Mutations at the interface of a nanobody with dephospho-CoA kinase

The starting design is a 115-residue nanobody (VHH) modelled against helices and adjoining loops of dephospho-CoA kinase from Actinomycetota. All structures and effects on binding are a prediction model's estimates, presumably reasonable but not measured.

Target sequence: MSRERRRIVAVGLTGGIGAGKSTALALFAELGALTLSADGLVHDLYSRSKVSGRVAAHFGPDVLDANGAIDRSRLAEMVRGQREELAWLEGLVHPLVARDIRGRLREAPGGTVVICEVPLLFEAGHEALFDLIVTVEAGADSRRRRSTHRFDLDQFSELEAMQASSETRVQRSDMAFFNDGDLDGLRGFVREVYDRATELLKEGR

Starting nanobody: QLQLVESGGGLVQAGGSMRLSCAASRNIDGFTVGWHRQAPGKQRELVAKIRDDETDYADSVKGRFTISRDNTKNTVYLQMNSLKVEDTAVYYCAAVIPVLMKAYWGQGTQVTVSS

Modelled complex:
């Protein structure tokens, strides 16, 4: 087996809702990066029989809906005000999401720059999965106002409530871009990130 | 069923102060709770959030607004000082359990800052 298959550079891409992450992913793919999204992984986990079985064993079968999947509203009631129960659930779910992301990264061919979109990267503590963390933020003006028609409003509203501030994402990222709608600016940022990731790939073994 | 009720809004002069309250109908210990605002014609934006003792603020309010919580009253506060006309918005309280992708929103309270 080639040594190239044991080495990739993983880039975590986060950013404000509607700030241009999807456009950035497309631009990375044009440069030859492999792109992945962690969107929906938590929802998918709650539908898996192994996960729902473990949750039901701990909280009882009343957390399950008629299809045997986790009823997230009932689970929320069982952990509300119950710090130890919330910690137990976090201790189950966060490592499983991290394991899924790591598995996807491991499937990438050697010598690959992998861009993984993680909307809640800092909030779920997934920093350690990545060699480089970058964020795309909306500019300060009104440009981000009415993109909601492109997305499910319930999911938008839930992500909106969960995200850290733009300032926190910028402070905790290795590289940041404030997207004012200029595609040339975003393309330049994407090139800069890709070049940095490629240099990391050359440095590693 | 968790309900959040915002109060404390109203009319205030620029440079003034105001305190918003978000009263939860049930225990919210362990939740992340935040204040968001929506000015006319603009998208709703994060103002401040708190989980336990950790706080996070939007740049536009840093140094002027303070979020705090009183778990004995199931209430989260937003102290707003040095108010500007640009702070005029409907302010919403949100409580979240991130691991469940579950959020609860209040109905909002109007804050109007006059020049």
């Amino acid at each position: 087996m080639s040594r190239e298959r044991r080495r990739i550079v993983a880039v975590g891409l986060t950013g404000g809702i509607g700030a241009g992450k999807s456009t950035a992913l497309a631009l990375f793919a044009e440069l030859g990066a492999l792109t992945l999204s962690a969107d929906g992984l938590v929802h998918d986990l709650y539908s898996r029989s192994k996960v729902s079985g473990r949750v039901a064993a701990h909280f009882g079968p009343d957390v399950l809906d008629a299809n045997g999947a986790i009823d997230r509203s009932r689970l929320a009631e069982m952990v509300r005000g119950q710090r130890e129960e919330l910690a137990w659930l976090e201790g189950l779910v966060h490592p499983l999401v991290a394991r899924d992301i790591r598995g996807r990264l491991r499937e990438a061919p050697g010598g690959t720059v992998v861009i993984c979109e993680v909307p809640l990267l800092f909030e779920a503590g997934h920093e350690a999965l990545f060699d480089l963390i970058v964020t795309v933020e909306a500019g300060a003006d009104s440009r981000r106002r009415r993109s909601t028609h492109r997305f499910d409003l319930d999911q938008f509203s839930e992500l909106e409530a969960m995200q850290a501030s733009s300032e926190t994402r910028v402070q905790r990222s290795d590289m940041a871009f404030f997207n004012d709608g200029d595609l040339d600016g975003l393309r330049g940022f994407v090139r800069e990130v890709y070049d940095r990731a490629t240099e990391l790939l050359k440095e590693g073994r | 069923q968790l309900q959040l009720v915002e109060s404390g809004g109203g009319l205030v002069q620029a440079g003034g102060s105001m305190r918003l309250s978000c009263a939860a109908s049930r225990n919210i210990d362990g939740f992340t709770v935040g204040w968001h605002r929506q000015a006319p014609g603009k998208q709703r934006e994060l103002v401040a959030k708190i989980r336990d003792d950790e706080t996070d603020y939007a740049d536009s309010v840093k140094g002027r607004f303070t979020i705090s919580r009183d778990n004995t009253k199931n209430t989260v506060y937003l102290q707003m000082n040095s108010l500007k006309v640009e702070d005029t918005a409907v302010y919403y309280c949100a409580a979240v359990i991130p691991v469940l992708m579950k959020a609860y929103w209040g109905q909002g309270t109007q804050v109007t800052v006059s020049s």

Numbering is sequential along each chain, with no antibody scheme. In the binder's CDR3 loop, V99, L100 and M101 rest against a largely nonpolar target surface that includes Y46, L75, L89 and M162. CDR1 lies along target residues 77 to 83, while CDR2 and the framework reach target residues 160 to 168. Each variant below mutates the binder and is compared with the parent sequence, the best design up to that point.

V96E+K102Q ranks worse than the starting design. Valine 96 in CDR3 lies against target A161 and M162, whereas glutamate keeps only M162 and brings charge to a nonpolar patch. Glutamine 102 exchanges a hydrogen bond to target S73 for contact with R72. Either change could be responsible.

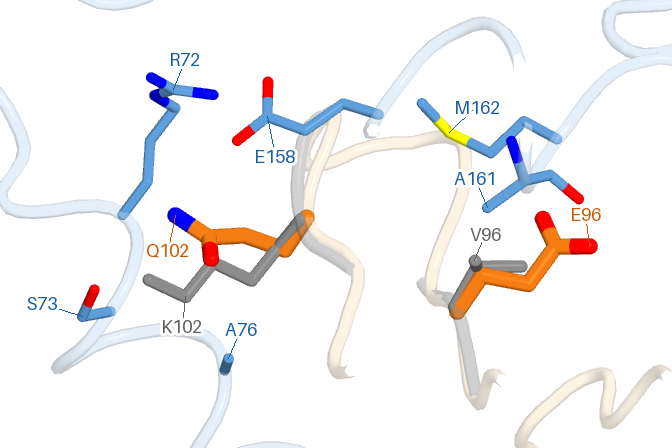
V96E+K102Q near target R72, S73, A161 and M162, with old side chains gray, new ones orange and target residues blue. Throughout, dashed lines are the polar contacts of just the one model drawn; the description keeps to bonds found in a majority of the models.

With V96M+I97M, predicted affinity falls. Methionine 96 keeps the same partners, and methionine 97 extends beyond target A76 to V79 and R80. However, binder R44 loses its salt bridge to target E160, suggesting that the longer side chains shift the framework.

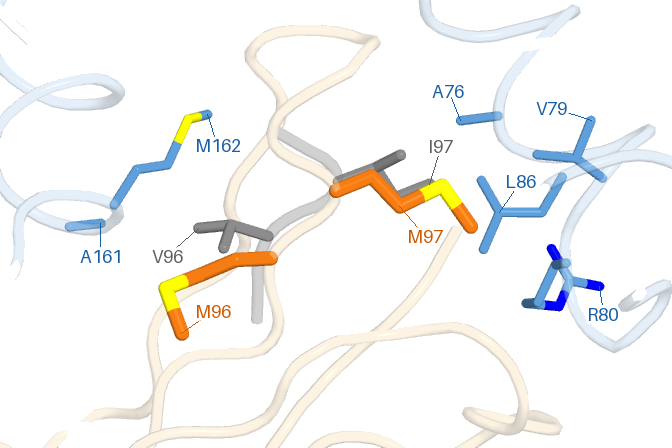
V96M+I97M beside target A76, V79, R80, A161 and M162.

K49Y+A94Y is predicted to be strongly deleterious. Lysine 49 in CDR2 donates hydrogen bonds to the target backbone at A161, M162 and Q163, while tyrosine simply leans on A164. Tyrosine 94 presses against target A161, which alanine only grazed. Two added rings may crowd this stretch.

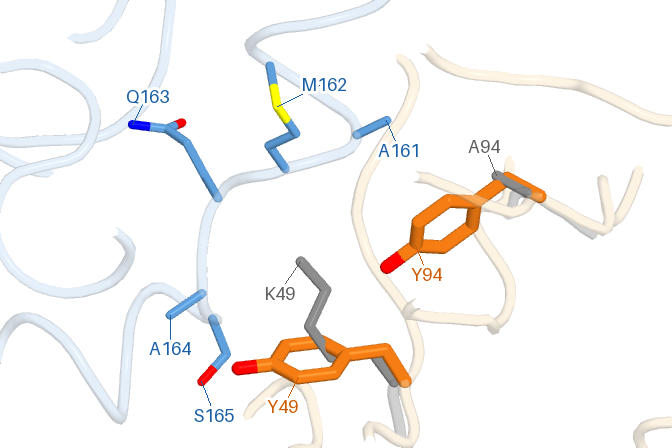
K49Y+A94Y along target A161 to S165.

K49L+K102S ranks lower than the parent sequence. Leucine 49 cannot form the lysine's bonds and hardly reaches the target. Serine 102 loses the bond to target S73 and finds no stable partner, and binder W105 loses its bond to target S157. Which loss matters is unresolved.

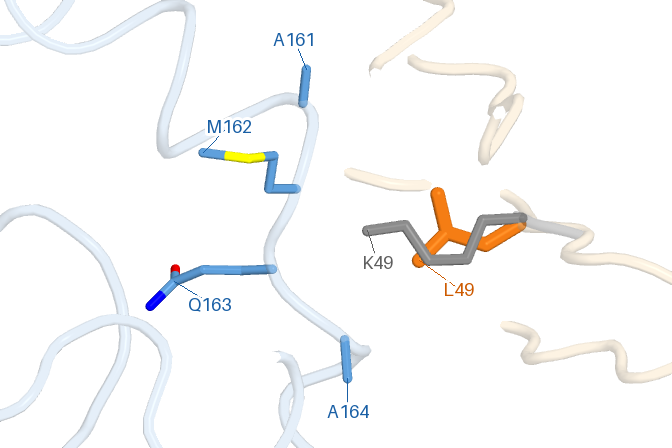
K49L beside target A161 to A164.

For G30N+D56E, predicted affinity rises, and this variant becomes the parent sequence. Glycine 30 in CDR1 offered almost no contact. Asparagine hydrogen-bonds to the target backbone at V79 and G81 and fits against G81, R83 and L86. In CDR2, glutamate 56 retains bonds to target T168 and the S165 backbone but loses the S165 side chain. An amide suits exposed backbone, so position 30 is the likelier source of the gain, though it is not tested alone.

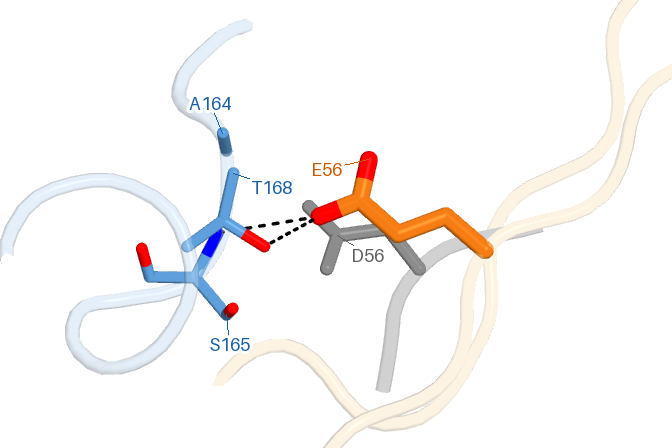
D56E beside target A164, S165 and T168.

R26I+L100V is inferior by the score. Isoleucine 26 in CDR1 still touches target R80 but gives up the salt bridge to E77. The shorter valine 100 no longer reaches target Y46 or L89, and its backbone bond to R72 disappears. Both lost charge pairing and looser packing could contribute.

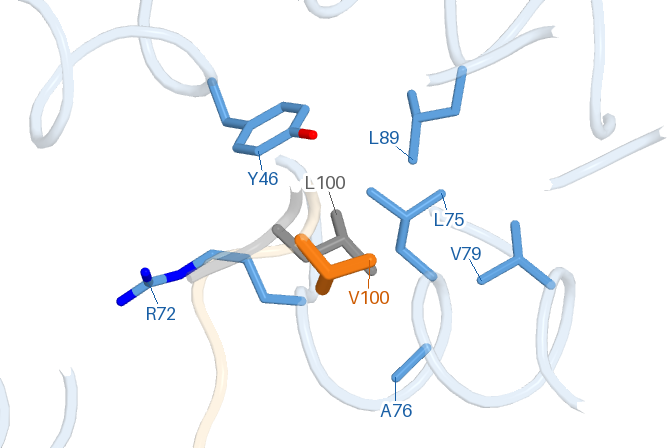
L100V among target Y46, R72, L75, A76 and L89.

V99I+Y104W ranks worse. Isoleucine 99 preserves the valine's backbone bond to target Y46 and its packing with L89, E90, V93 and H94. Tryptophan 104 meets target A76 more fully than tyrosine did, while neighbouring binder K102 and W105 lose some packing. These contacts do not clearly explain the result.

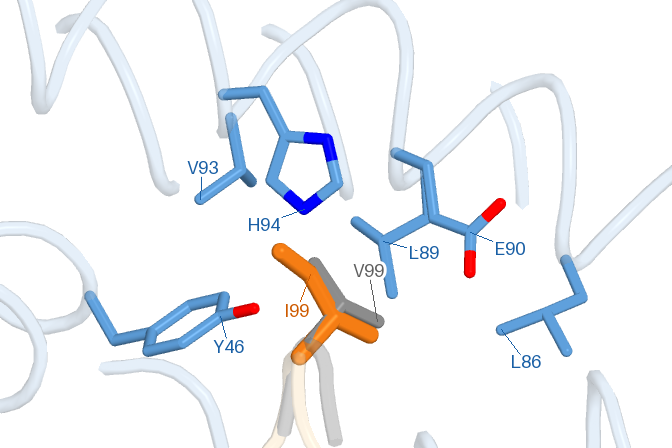
V99I among target Y46, L89, E90, V93 and H94.

L100I+M101D is predicted to be neutral, so the parent sequence stays. Isoleucine 100 holds target L75, A76 and L89, loses Y46, and rests against R72 instead of bonding to it. Aspartate 101 keeps its backbone bond to target R72 but sheds the methionine's contacts with V42, L159 and M162. That packing appears dispensable, unless the isoleucine compensates.

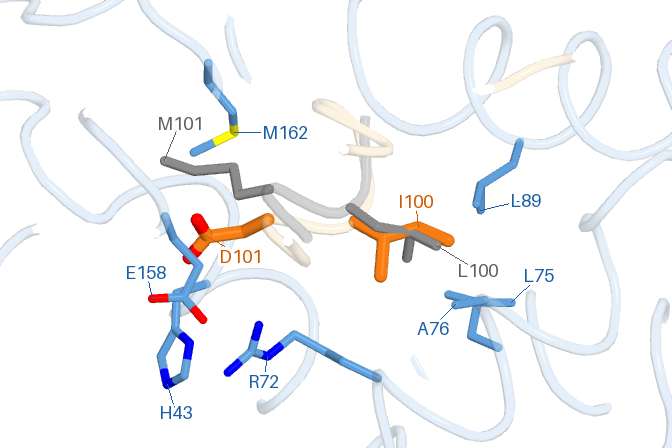
L100I+M101D near target R72, L75, A76, L89 and M162.

D52Q+L100I ranks about level with the parent sequence and is not kept. Glutamine 52 in CDR2 forfeits the salt bridge to target R83, and isoleucine 100 sits as in the previous variant. Either both mutations matter little or their effects cancel.

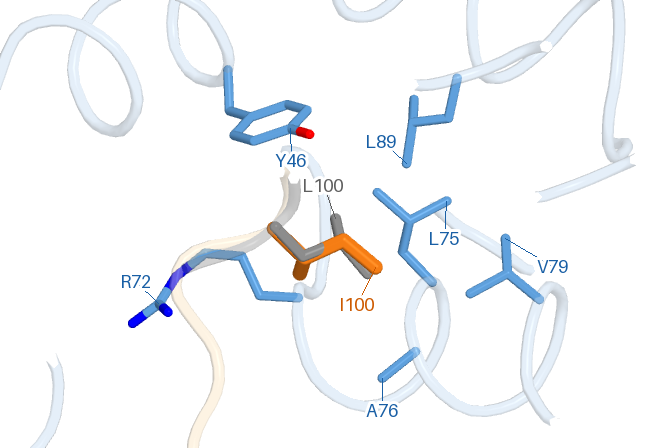
L100I among target Y46, R72, L75, A76 and L89.

Predicted affinity falls sharply with I97D+L100W. The variant cannot be placed reliably on the target, so its contacts are unknown. In the parent sequence, binder I97 and L100 both lie against target A76, and a charge beside a bulky ring plausibly fits that nonpolar helix face poorly.

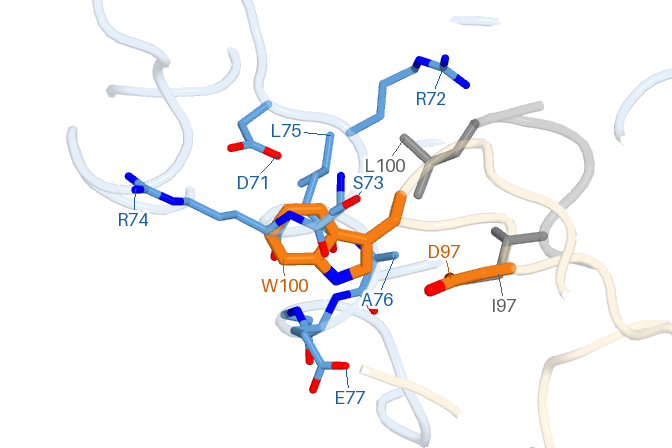
I97D+L100W laid onto the parent sequence's pose, beside target D71 to M78.

N30G+F31L is predicted to be deleterious. Leucine 31 touches target R80 as phenylalanine did, but glycine 30 removes the asparagine's bonds to the target backbone at V79 and G81. Binder N27 and D29 form new interactions with the same loop, apparently without making up the difference.

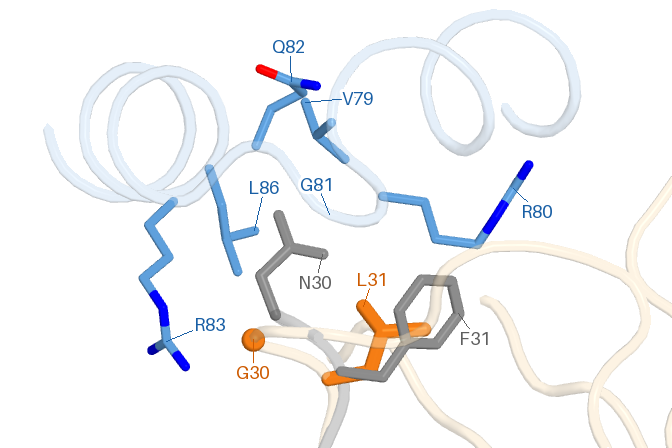
N30G+F31L beside target V79 to R83 and L86.

N30G+E56Y ranks far lower. The asparagine's contacts vanish again, and tyrosine 56, although bonded to target S165, loses that residue's backbone and T168. Binder K49 also releases the target backbone at M162 and Q163. Disturbing two separate patches may explain the size of the drop.

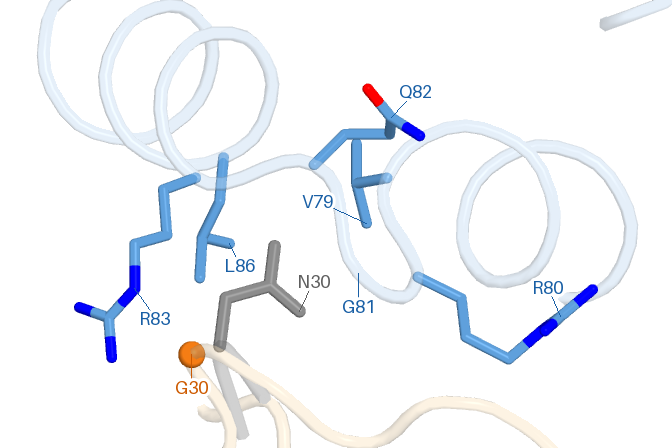
N30G beside target V79, G81, R83 and L86.

E56D+V96T is superior by the score and becomes the parent sequence. The restored aspartate 56 regains packing and a side-chain hydrogen bond with target S165, and binder K49 recovers its bond to the backbone of target A161. Threonine 96, similar in shape to valine, keeps target A161 and M162. The visible gains point toward aspartate, but threonine may contribute.

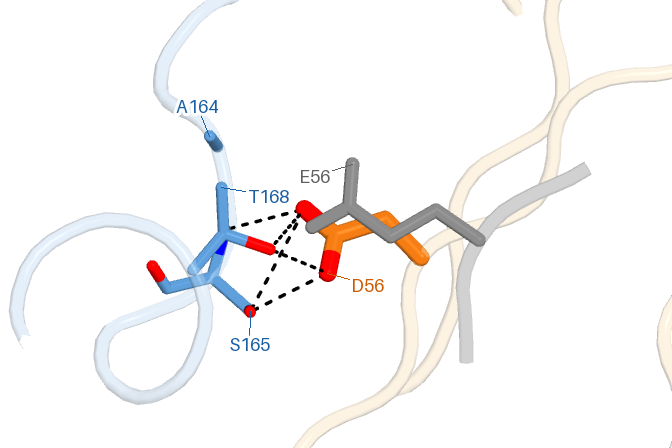
E56D beside target A164, S165 and T168.

N30G+D56Y ranks far worse than this new parent sequence. Glycine 30 gives up the bonds to target V79 and G81, and tyrosine 56 lacks the aspartate's bonds to target T168 and the S165 backbone. A ring probably substitutes poorly for a compact carboxylate here, although its effect is not separated from that of the glycine.

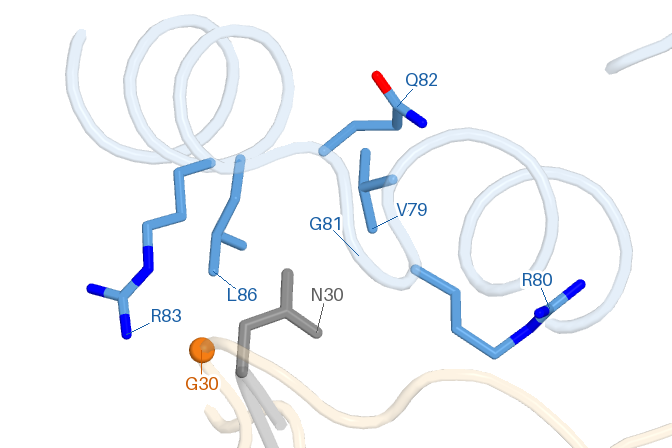
N30G near target V79 to R83 and L86.

K49M+L100I is predicted to be beneficial, and both mutations are carried forward. Methionine 49 only brushes target A161 to Q163, where lysine made hydrogen bonds. Isoleucine 100 loses target Y46 but keeps the backbone bond to R72 and nestles against R72, L75, A76 and L89. The contacts do not account for the gain. One possibility is that stripping water from the lysine costs more than its bonds repay, and that flexible methionine fits where leucine and tyrosine may not.

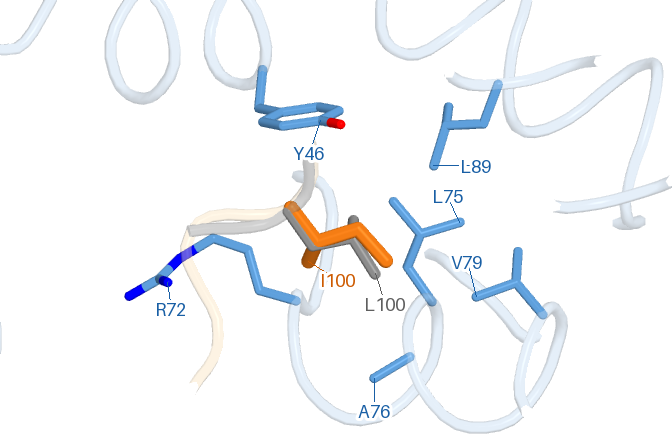
L100I surrounded by target Y46, R72, L75, A76 and L89.

With F31E+D56S, predicted affinity falls. Glutamate 31 replaces aromatic packing on target R80 with a salt bridge, while serine 56 scarcely reaches target S165 and T168. The new ion pair apparently does not offset the lost hydrogen bonds and packing.

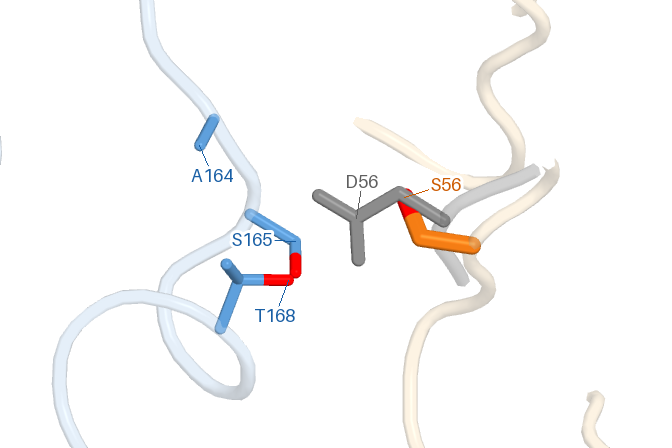
D56S beside target A164, S165 and T168.

D52I+I97N is far inferior by the score. No dependable model of the complex emerges. The mutations remove the acid that paired with target R83 and the nonpolar side chain that covered target A76 and V79. Since a variant carrying D52Q was tolerated, polarity at binder position 97 is the stronger suspect.

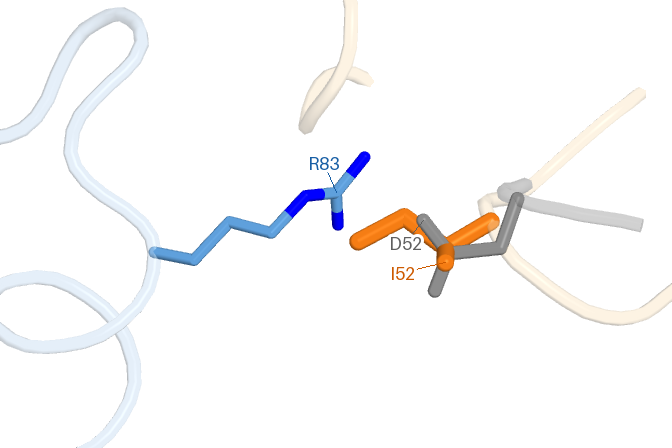
D52I laid onto the parent sequence's pose, beside target R83.

The best design overall is G30N+K49M+V96T+L100I, which ranks far better than the starting design and has a confidently predicted interface.

Final nanobody: QLQLVESGGGLVQAGGSMRLSCAASRNIDNFTVGWHRQAPGKQRELVAMIRDDETDYADSVKGRFTISRDNTKNTVYLQMNSLKVEDTAVYYCAATIPVIMKAYWGQGTQVTVSS

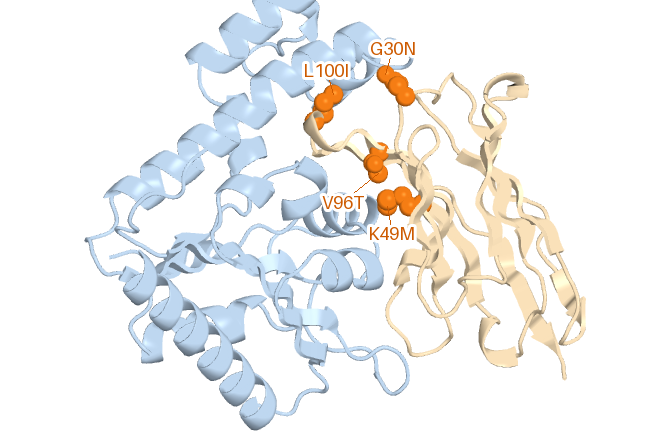
The final complex, with the target pale blue, the binder pale orange and side chains that differ from the start as orange spheres.

For this target, the predictions favor a nonpolar CDR3 of moderate bulk. Binder I97, V99 and I100 cover the target helices around A76, L89 and V93, and the loop's backbone bonds to target Y46 and R72. On either side, they favor short polar side chains that can bond to exposed backbone: asparagine at binder position 30 for target V79 and G81, and aspartate at 56 for target S165, with T168 as a further partner. Facing target A161 and M162, the preferred design has a compact threonine at 96 and methionine at 49. It also retains the salt bridges of binder R26 and R44 and the hydrogen bond of K102, whereas the side chain at 101 appears more tolerant.

The predictions argue against polar residues at binder position 97, glycine at 30, tyrosine or serine at 56, valine or tryptophan at 100, rings at 49 and 94, and long side chains at 96. Because every variant changes two positions, each of these preferences is an inference from paired mutations.